# Side-chain swaps in a minibinder against an HrcA domain protein

The target is the heat-inducible transcription repressor HrcA C-terminal domain-containing protein from Gammaproteobacteria.

Target sequence: MNRVIQEAISLARQAFDDRVASENNLMISGEEQLIDIPDLSNNETLRRLLGSFKTKQDLLDLLERSLGIEGIKIFIGEESGYKAFADCSVVTAPFCREGERVGTLGVVGPTRMDYEGIIPIVDITARLLSNALSS

Starting binder sequence: NSDETYMFMILIPDPNGEPIYLVVAMRDEKLIYRAREILRKFFEDNGMSEEFEEGEKLFEEFMKEKKQ

Backbone model:
């Protein structure tokens, strides 16, 4: 379990390092929490959690604060600063319009989500938004 | 200030069968609608139109709650 997640993070770091991106860095907070996390059904919890307006507001607060962060950031568990996301990971990337950061792209999922697949999706989607918004 | 921030969410199946949420947050209401249309095309081009339609329902609920 923990080895699979660590492998996914390592592969994503390698893939990200091998790309000519927006010169962003990959930053991971809370990686040590992956060692002790059981394989629980976070999907039902996640749907219930994000169904509440209060939790949506907490997510917005996190994404807005992430505007100041260059590159892709991974918040694992309580590293997001919100107990509501203690069983979740949040992956963020800023996107721009005409050279100015105007928004944040995020992914919220269980701590065991496929980081190898998610990080490129976040990176590509943020670039798509930046390019299309700047035209 | 998050009170003036708009959010669009799309539920995406994880390869392991557990869904994740893709979220876009912006302060500019006009730009969040533009971002939604950009993502609509991206999702349609990749065969994920049903996921985008569910995201539109969540967005409409969010905007209604935000105006209350």
């Amino acid at each position: 379990m923990n080895r699979v997640i660590q492998e996914a993070i390592s592969l994503a770091r390698q893939a990200f390092d091998d790309r000519v991106a927006s010169e962003n860095n990959l930053m991971i907070s809370g990686e040590e929490q992956l060692i002790d996390i059981p394989d629980l059904s976070n999907n039902e919890t996640l749907r219930r959690l994000l169904g509440s307006f209060k939790t949506k507001q907490d997510l917005l607060d996190l994404l807005e604060r992430s505007l100041g962060i260059e590159g892709i950031k991974i918040f694992i568990g309580e590293e997001s600063g919100y107990k509501a996301f203690a069983d979740c990971s949040v992956v963020t990337a800023p996107f721009c319009r005409e050279g100015e950061r105007v928004g944040t792209l995020g992914v919220v999922g269980p701590t065991r989500m496929d980081y190898e697949g998610i990080i490129p999706i976040v990176d590509i989607t943020a670039r798509l938004l930046s390019n299309a918004l700047s035209s | 200030n998050s009170d003036e921030t708009y959010m669009f969410m799309i539920l995406i199946p994880d390869p392991n069968g557990e869904p994740i949420y893709l979220v876009v947050a912006m302060r500019d209401e006009k730009l969040i609608y533009r971002a939604r249309e950009i993502l609509r095309k991206f999702f349609e081009d990749n065969g994920m139109s049903e996921e985008f339609e569910e995201g539109e329902k969540l967005f409409e609920e969010f905007m209604k709650e935000k105006k209350q």

All structures and effects on binding described here are computed predictions, and none has been measured in a laboratory.

## The first strand and first helix

Round 1 makes the swap Y6F in the binder's first strand, and it is computed to be neutral. Either ring only grazes target L60, so the hydroxyl appears to have little role at the interface. The starting design remains the running best.

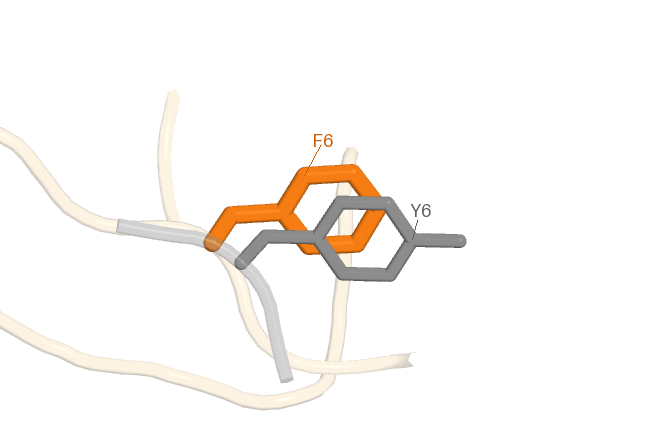
Y6F, with the old side chain in gray and the new in orange; target residues, blue in other close-ups, are too distant to appear. Here and below, any dashes link polar atoms that lie close in one sampled model; some don't hold up in repeat predictions, and the text doesn't count them.

In round 2, D45A in the binder's first helix is computed to be favorable and is carried forward. Neither side chain holds a steady contact with the target. Elsewhere, binder P19 now rests against target S41, and binder E54 forms a salt bridge with target R47. Alanine suits a helix better than aspartate does, so the benefit may be indirect.

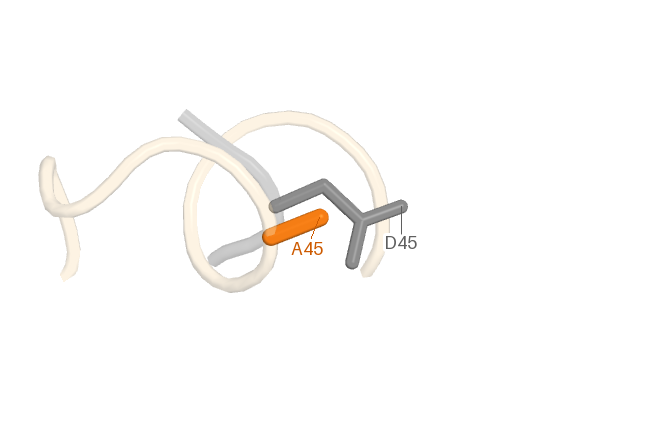
D45A, with the old binder laid onto the new pose and no target residue near enough to draw.

## The strand that pairs with the target

I20F, in the binder's second strand, is computed to be favorable in round 3 and joins the running best. Like isoleucine, phenylalanine lies against target V107 and I118, and its larger ring may fill this hydrophobic patch more fully. Binder S2 also gains contact with target L60 and D61, and binder M9 with target L50.

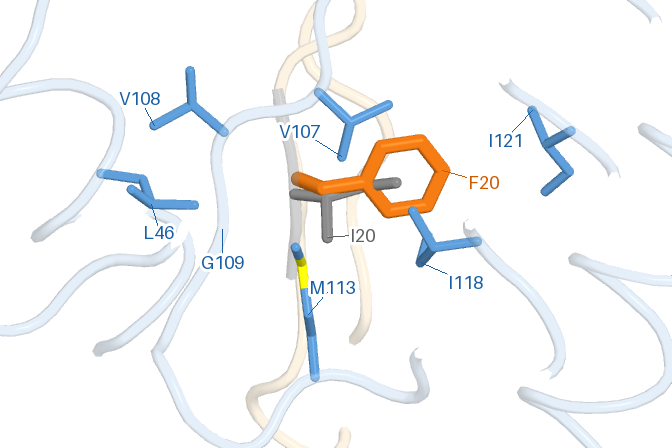
I20F among target V107, G109, M113, I118 and I121.

Round 4 tries A25K farther along the strand, a swap computed to be strongly unfavorable. Alanine sits against target L63 and shares a backbone hydrogen bond with target T104. Lysine keeps both, reaches target L60 and forms a salt bridge with target E64. Yet the pose shifts, and binder S2 loses target L60 and D61. The long side chain probably lacks room, at a cost the salt bridge cannot repay.

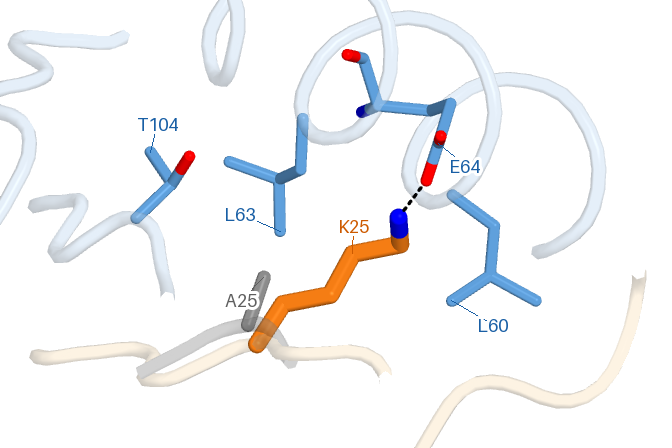
A25K beside target L60, L63, E64 and T104, with the old binder laid onto the new pose.

## The first helix and the amino terminus

Round 5 combines swaps at the binder's amino terminus and in its first helix, N1S/N46L. The pair is computed to be favorable and becomes part of the running best. Binder position 1 only brushes target E64 either way. Binder N46 has no steady partner, whereas leucine settles against target A12, R13 and F16, plausibly burying nonpolar surface. Binder I38 and F42 gain contact with target L128 and I9 respectively, and binder D14 forms a salt bridge with target R19. This round alone cannot divide the credit between the swaps.

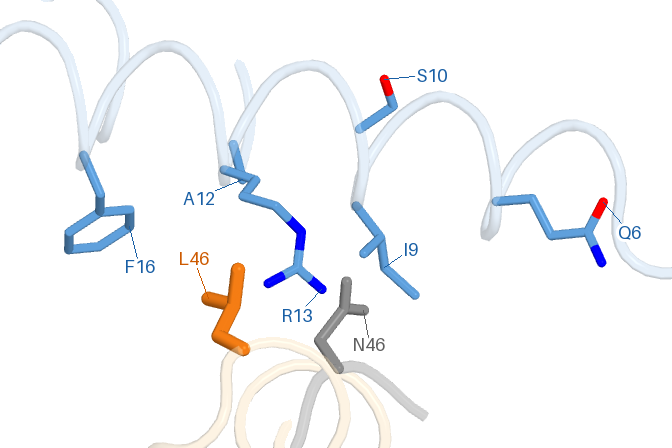
N46L facing target I9, A12, R13 and F16.

E18Y/I38F is computed to make no real difference in round 6. In the loop before the binder's second strand, tyrosine trades a backbone hydrogen bond to target R19 for packing against target R112 and M113. In the helix, phenylalanine keeps target L128, L129 and A132 but lets go of L133. The binder D14 salt bridge is among the losses elsewhere. Gains and losses may cancel, and neither swap is kept.

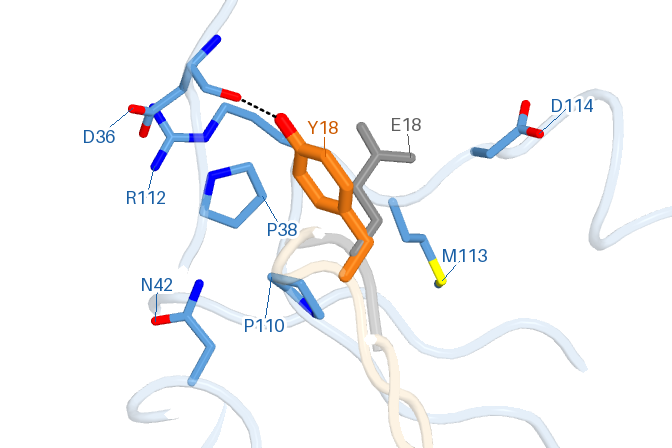
E18Y near target P110, R112, M113 and D114.

For round 7 the swap is S1E, which is computed to be unfavorable. The slight touch on target E64 disappears, as does the backbone hydrogen bond from binder S2 to that residue. Repulsion between the glutamates is a likely cause. Farther away, binder M9 loses target K56 and binder D14 loses target R19.

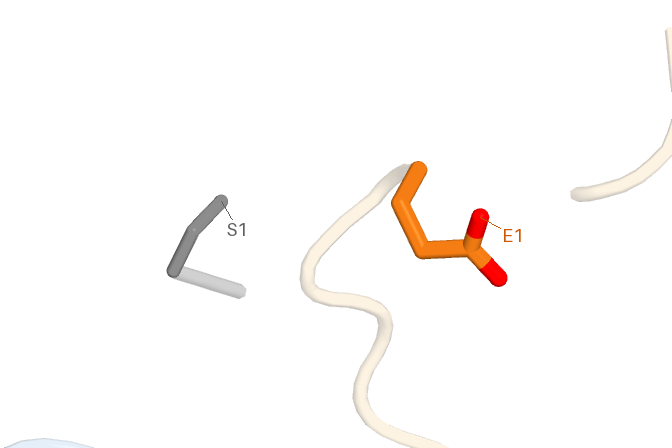
S1E, with the old binder laid onto the new pose and no target residue within drawing range.

## The loop between the strands

Round 8 brings N16K, computed to be neutral. Asparagine skims target E23 and M27, while lysine skims target D18. The opposite charges seem to meet too loosely to matter, and the running best is unchanged.

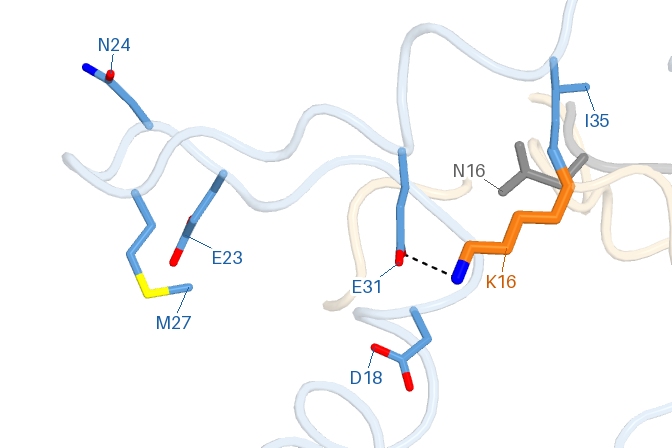
N16K with target D18, E23, N24 and M27.

D14E, in round 9, is also computed to be neutral. Aspartate forms a salt bridge with target R19 but lies near the like charge of target E23. The longer glutamate instead lies against target N43 and makes a backbone hydrogen bond to it. Giving up both an attraction and a repulsion for this new contact may be an even trade.

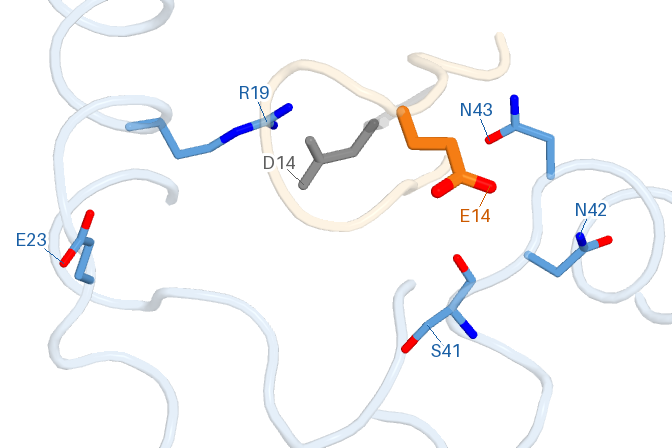
D14E amid target R19, E23, N42 and N43.

In round 10, E18N is computed to have little effect. The hydrogen bond to target R19 uses the binder's backbone and survives the swap, suggesting that the negative charge is dispensable. Binder F62 loses target F53 without evident cost.

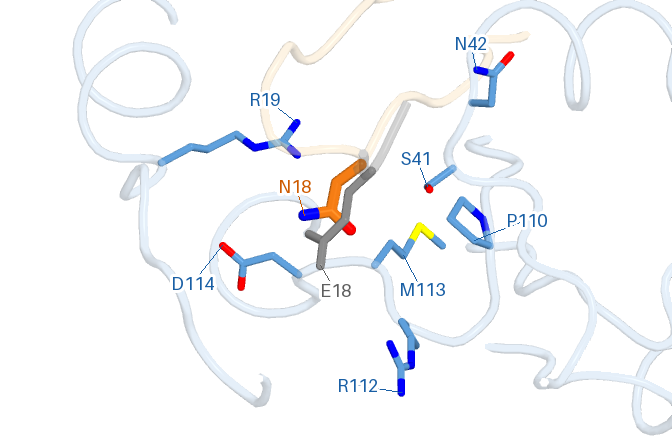
E18N near target R19, N42, R112 and M113.

Round 11 applies S1N/E18N, and the combination is computed to be neutral. The restored asparagine at binder position 1 makes a backbone hydrogen bond to target E64, which serine only brushes, and position 18 keeps its bond to target R19. Since E18N alone changes little, undoing N1S apparently costs little too, which points to N46L as the main contributor in round 5. The running best retains S1 and E18.

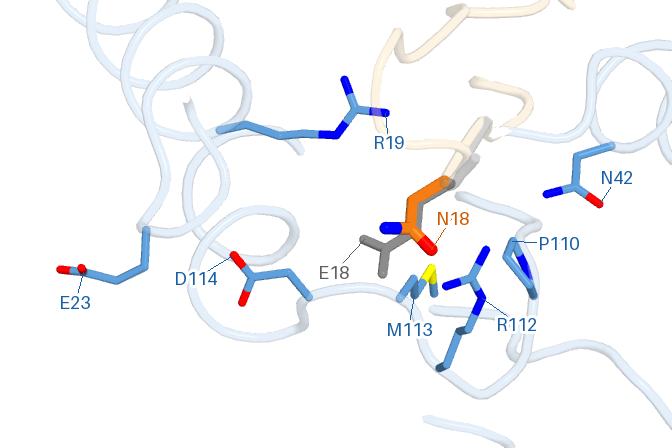
E18N with target R19, E23, P110 and R112.

## In and around the hydrophobic center

M26V, at the end of the binder's second strand, is computed to be unfavorable in round 12. Methionine spans target F95 and V102, but valine touches only F95. The shorter, branched side chain presumably cannot cover the whole patch.

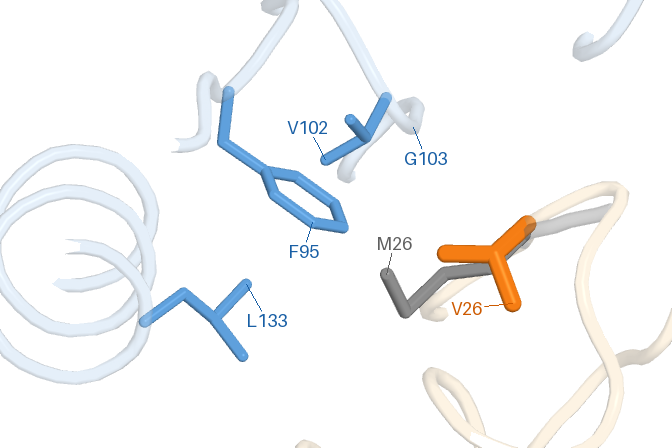
M26V against target F95, V102, G103 and L133.

Round 13 pairs a loop swap with a strand swap, P13G/V23A, and the result is computed to be highly unfavorable. Glycine loses proline's faint contact with target N43. Alanine keeps the backbone hydrogen bond with target G106 but gives up valine's packing against target L59 and L63, and binder M9 loses target L50. A hydrophobic cavity, a floppier loop or both could be responsible.

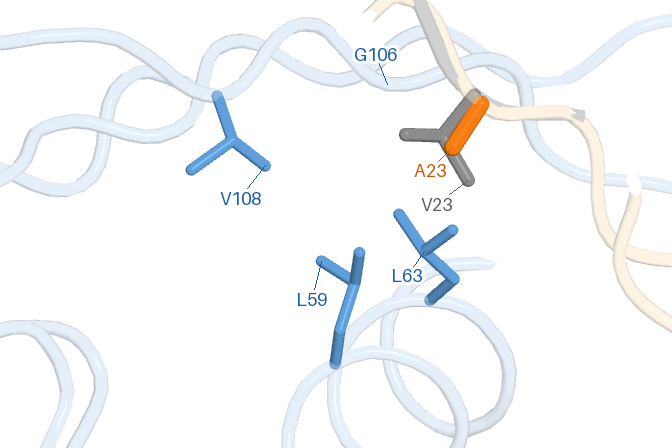
V23A surrounded by target L59, L63, G106 and V108.

The loop swap G17R is computed to be neutral in round 14. Arginine, like glycine, makes only glancing contact with target N42, so its charge appears to find no partner. Binder M9 loses target K56, and the running best stands.

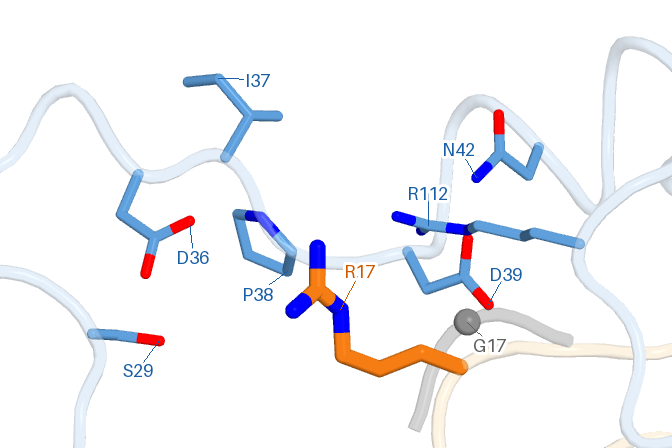
G17R near target D36, P38, D39 and N42.

In round 15, L22F in the second strand is computed to be unfavorable. The ring keeps leucine's contact with target L105 and adds target T125. However, binder V24 parts from target L129, binder M9 from target K56 and binder D14 from target R19. The extra bulk may disturb how the strand sits, so a new contact need not mean a better fit.

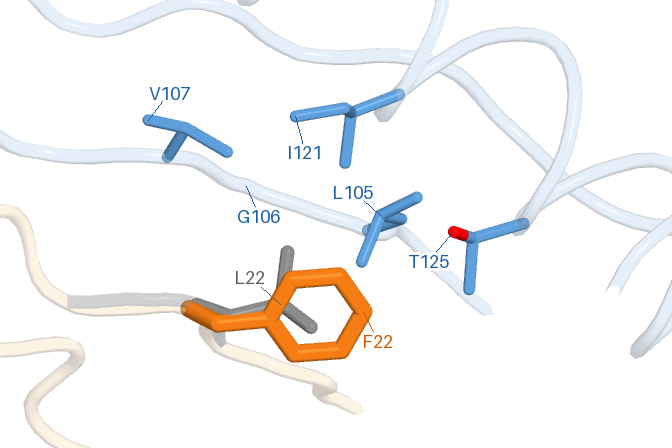
L22F beside target L105, V107, I121 and T125.

Next door, V23H is computed to be strongly unfavorable in round 16. Histidine retains target L59 and the backbone pairing with target G106, adds a hydrogen bond to that residue's backbone, and exchanges target L63 for V108. The pose shifts, with binder S2 losing target E64 and binder M9 losing target L50 and K56. A larger, polar ring seems poorly matched to this nonpolar site.

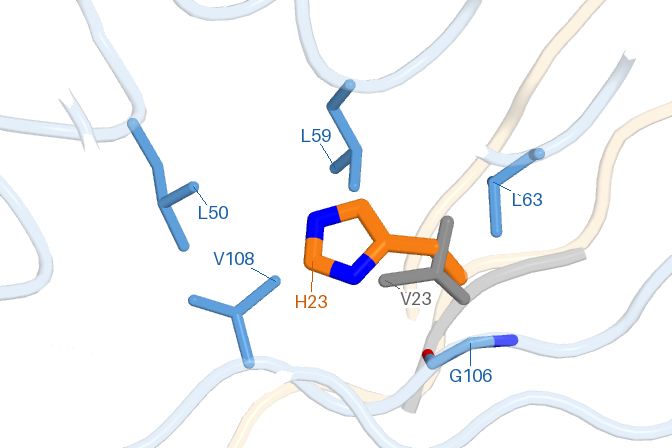
V23H among target L50, L59, L63, G106 and V108.

Round 17 makes the swap I38L in the first helix, and it is computed to be very unfavorable. Leucine keeps target L129, A132 and L133 but misses L128, while binder M9 and F62 lose target L50 and F53 respectively. Phenylalanine retains target L128 in the neutral pair of round 6, so reaching that residue may matter, though the contacts hardly explain so large a penalty.

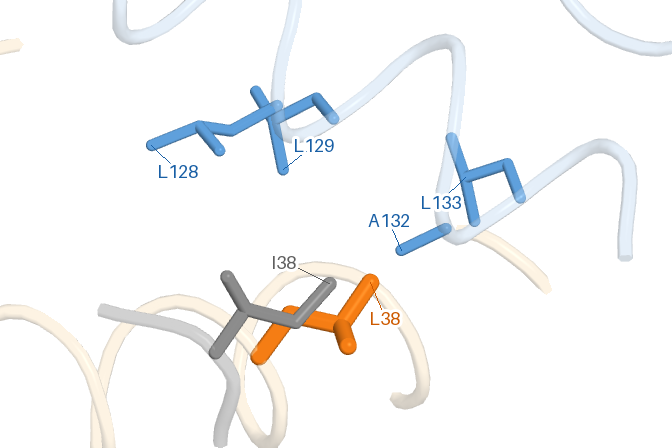
I38L facing target L128, L129, A132 and L133.

With V23L in round 18, the effect is computed to be strongly unfavorable. Leucine preserves the backbone pairing and lies against target L59, G106 and V108, but not L63. Binder F42 loses target I9 and A12, and the binder D14 salt bridge breaks. Alanine, histidine and leucine all miss target L63, suggesting that the site depends on valine's compact, beta-branched shape as well as its hydrophobicity.

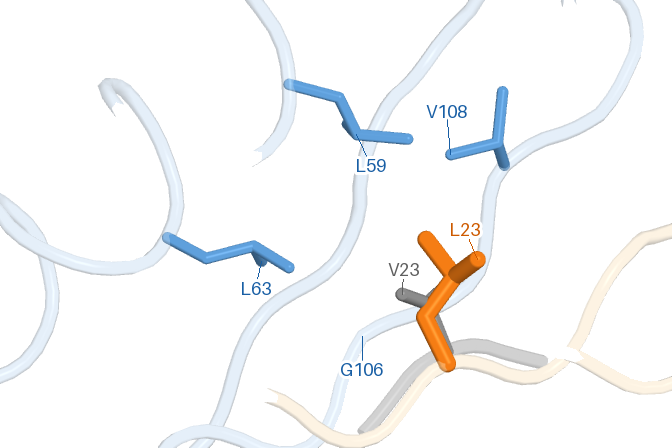
V23L with target L59, L63, G106 and V108.

## The loops at the rim

Round 19 combines N16K/M48L, which is computed to be neutral. Lysine again exchanges light contact with target E23 and M27 for light contact with target D18. In the loop after the first helix, leucine reaches target F16 where methionine has no steady partner. Binder M9 and F62 lose target K56 and F53, perhaps offsetting that gain, and neither swap is kept.

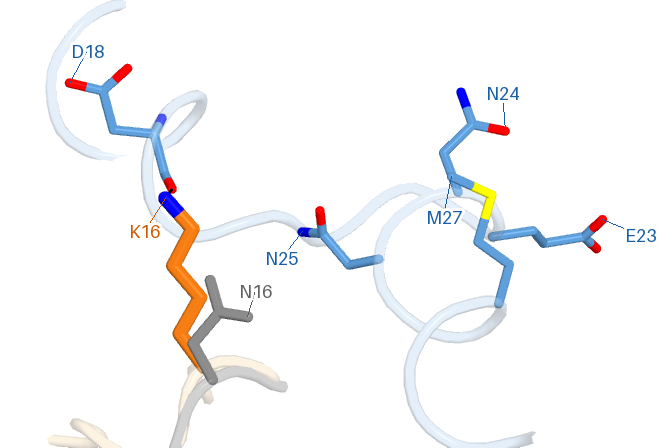
N16K near target D18, E23, N25 and M27.

## The whole interface

The overall best design comes from round 5 and carries N1S/I20F/D45A/N46L. It is computed to be far more favorable than the start, and its interface is predicted with confidence.

Final binder sequence: SSDETYMFMILIPDPNGEPFYLVVAMRDEKLIYRAREILRKFFEALGMSEEFEEGEKLFEEFMKEKKQ

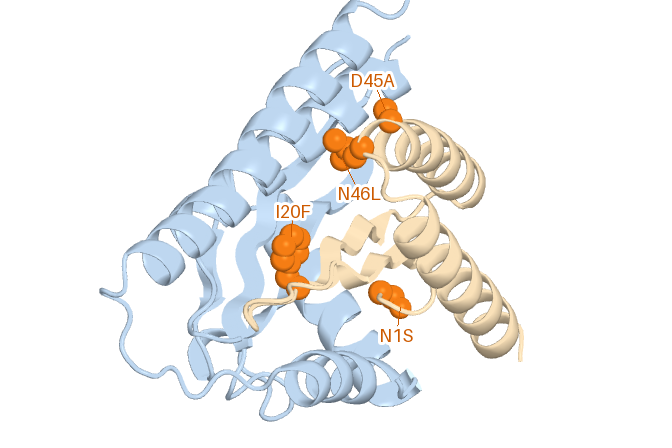
The whole final complex, with the target pale blue, the binder pale orange and side chains that differ from the start as orange spheres.

The predictions favor a binder strand whose Y21, V23 and A25 pair through the backbone with target V108, G106 and T104. Side-chain size matters position by position. The binder does best with aromatic F20 against target V107 and I118, moderately sized L22 against target L105, compact V23 against target L59 and L63, small A25 beside target L63, and long M26 across target F95 and V102.

On the binder's first helix, they favor nonpolar residues: I38 reaching target L128, F42 against target I9 and A12, alanine at 45, and leucine at 46 against target A12, R13 and F16. Binder M7, M9 and F62 cover the target surface from L50 to L60, though no swap tests them. Binder loop positions 14, 16, 17 and 18 accept the swaps tried without gaining from them.

For predicted binding, the changes to avoid are a negative charge at binder position 1 near target E64, added bulk at binder positions 22 and 25, a shorter side chain at 26, leucine at 38, and a departure from valine at 23.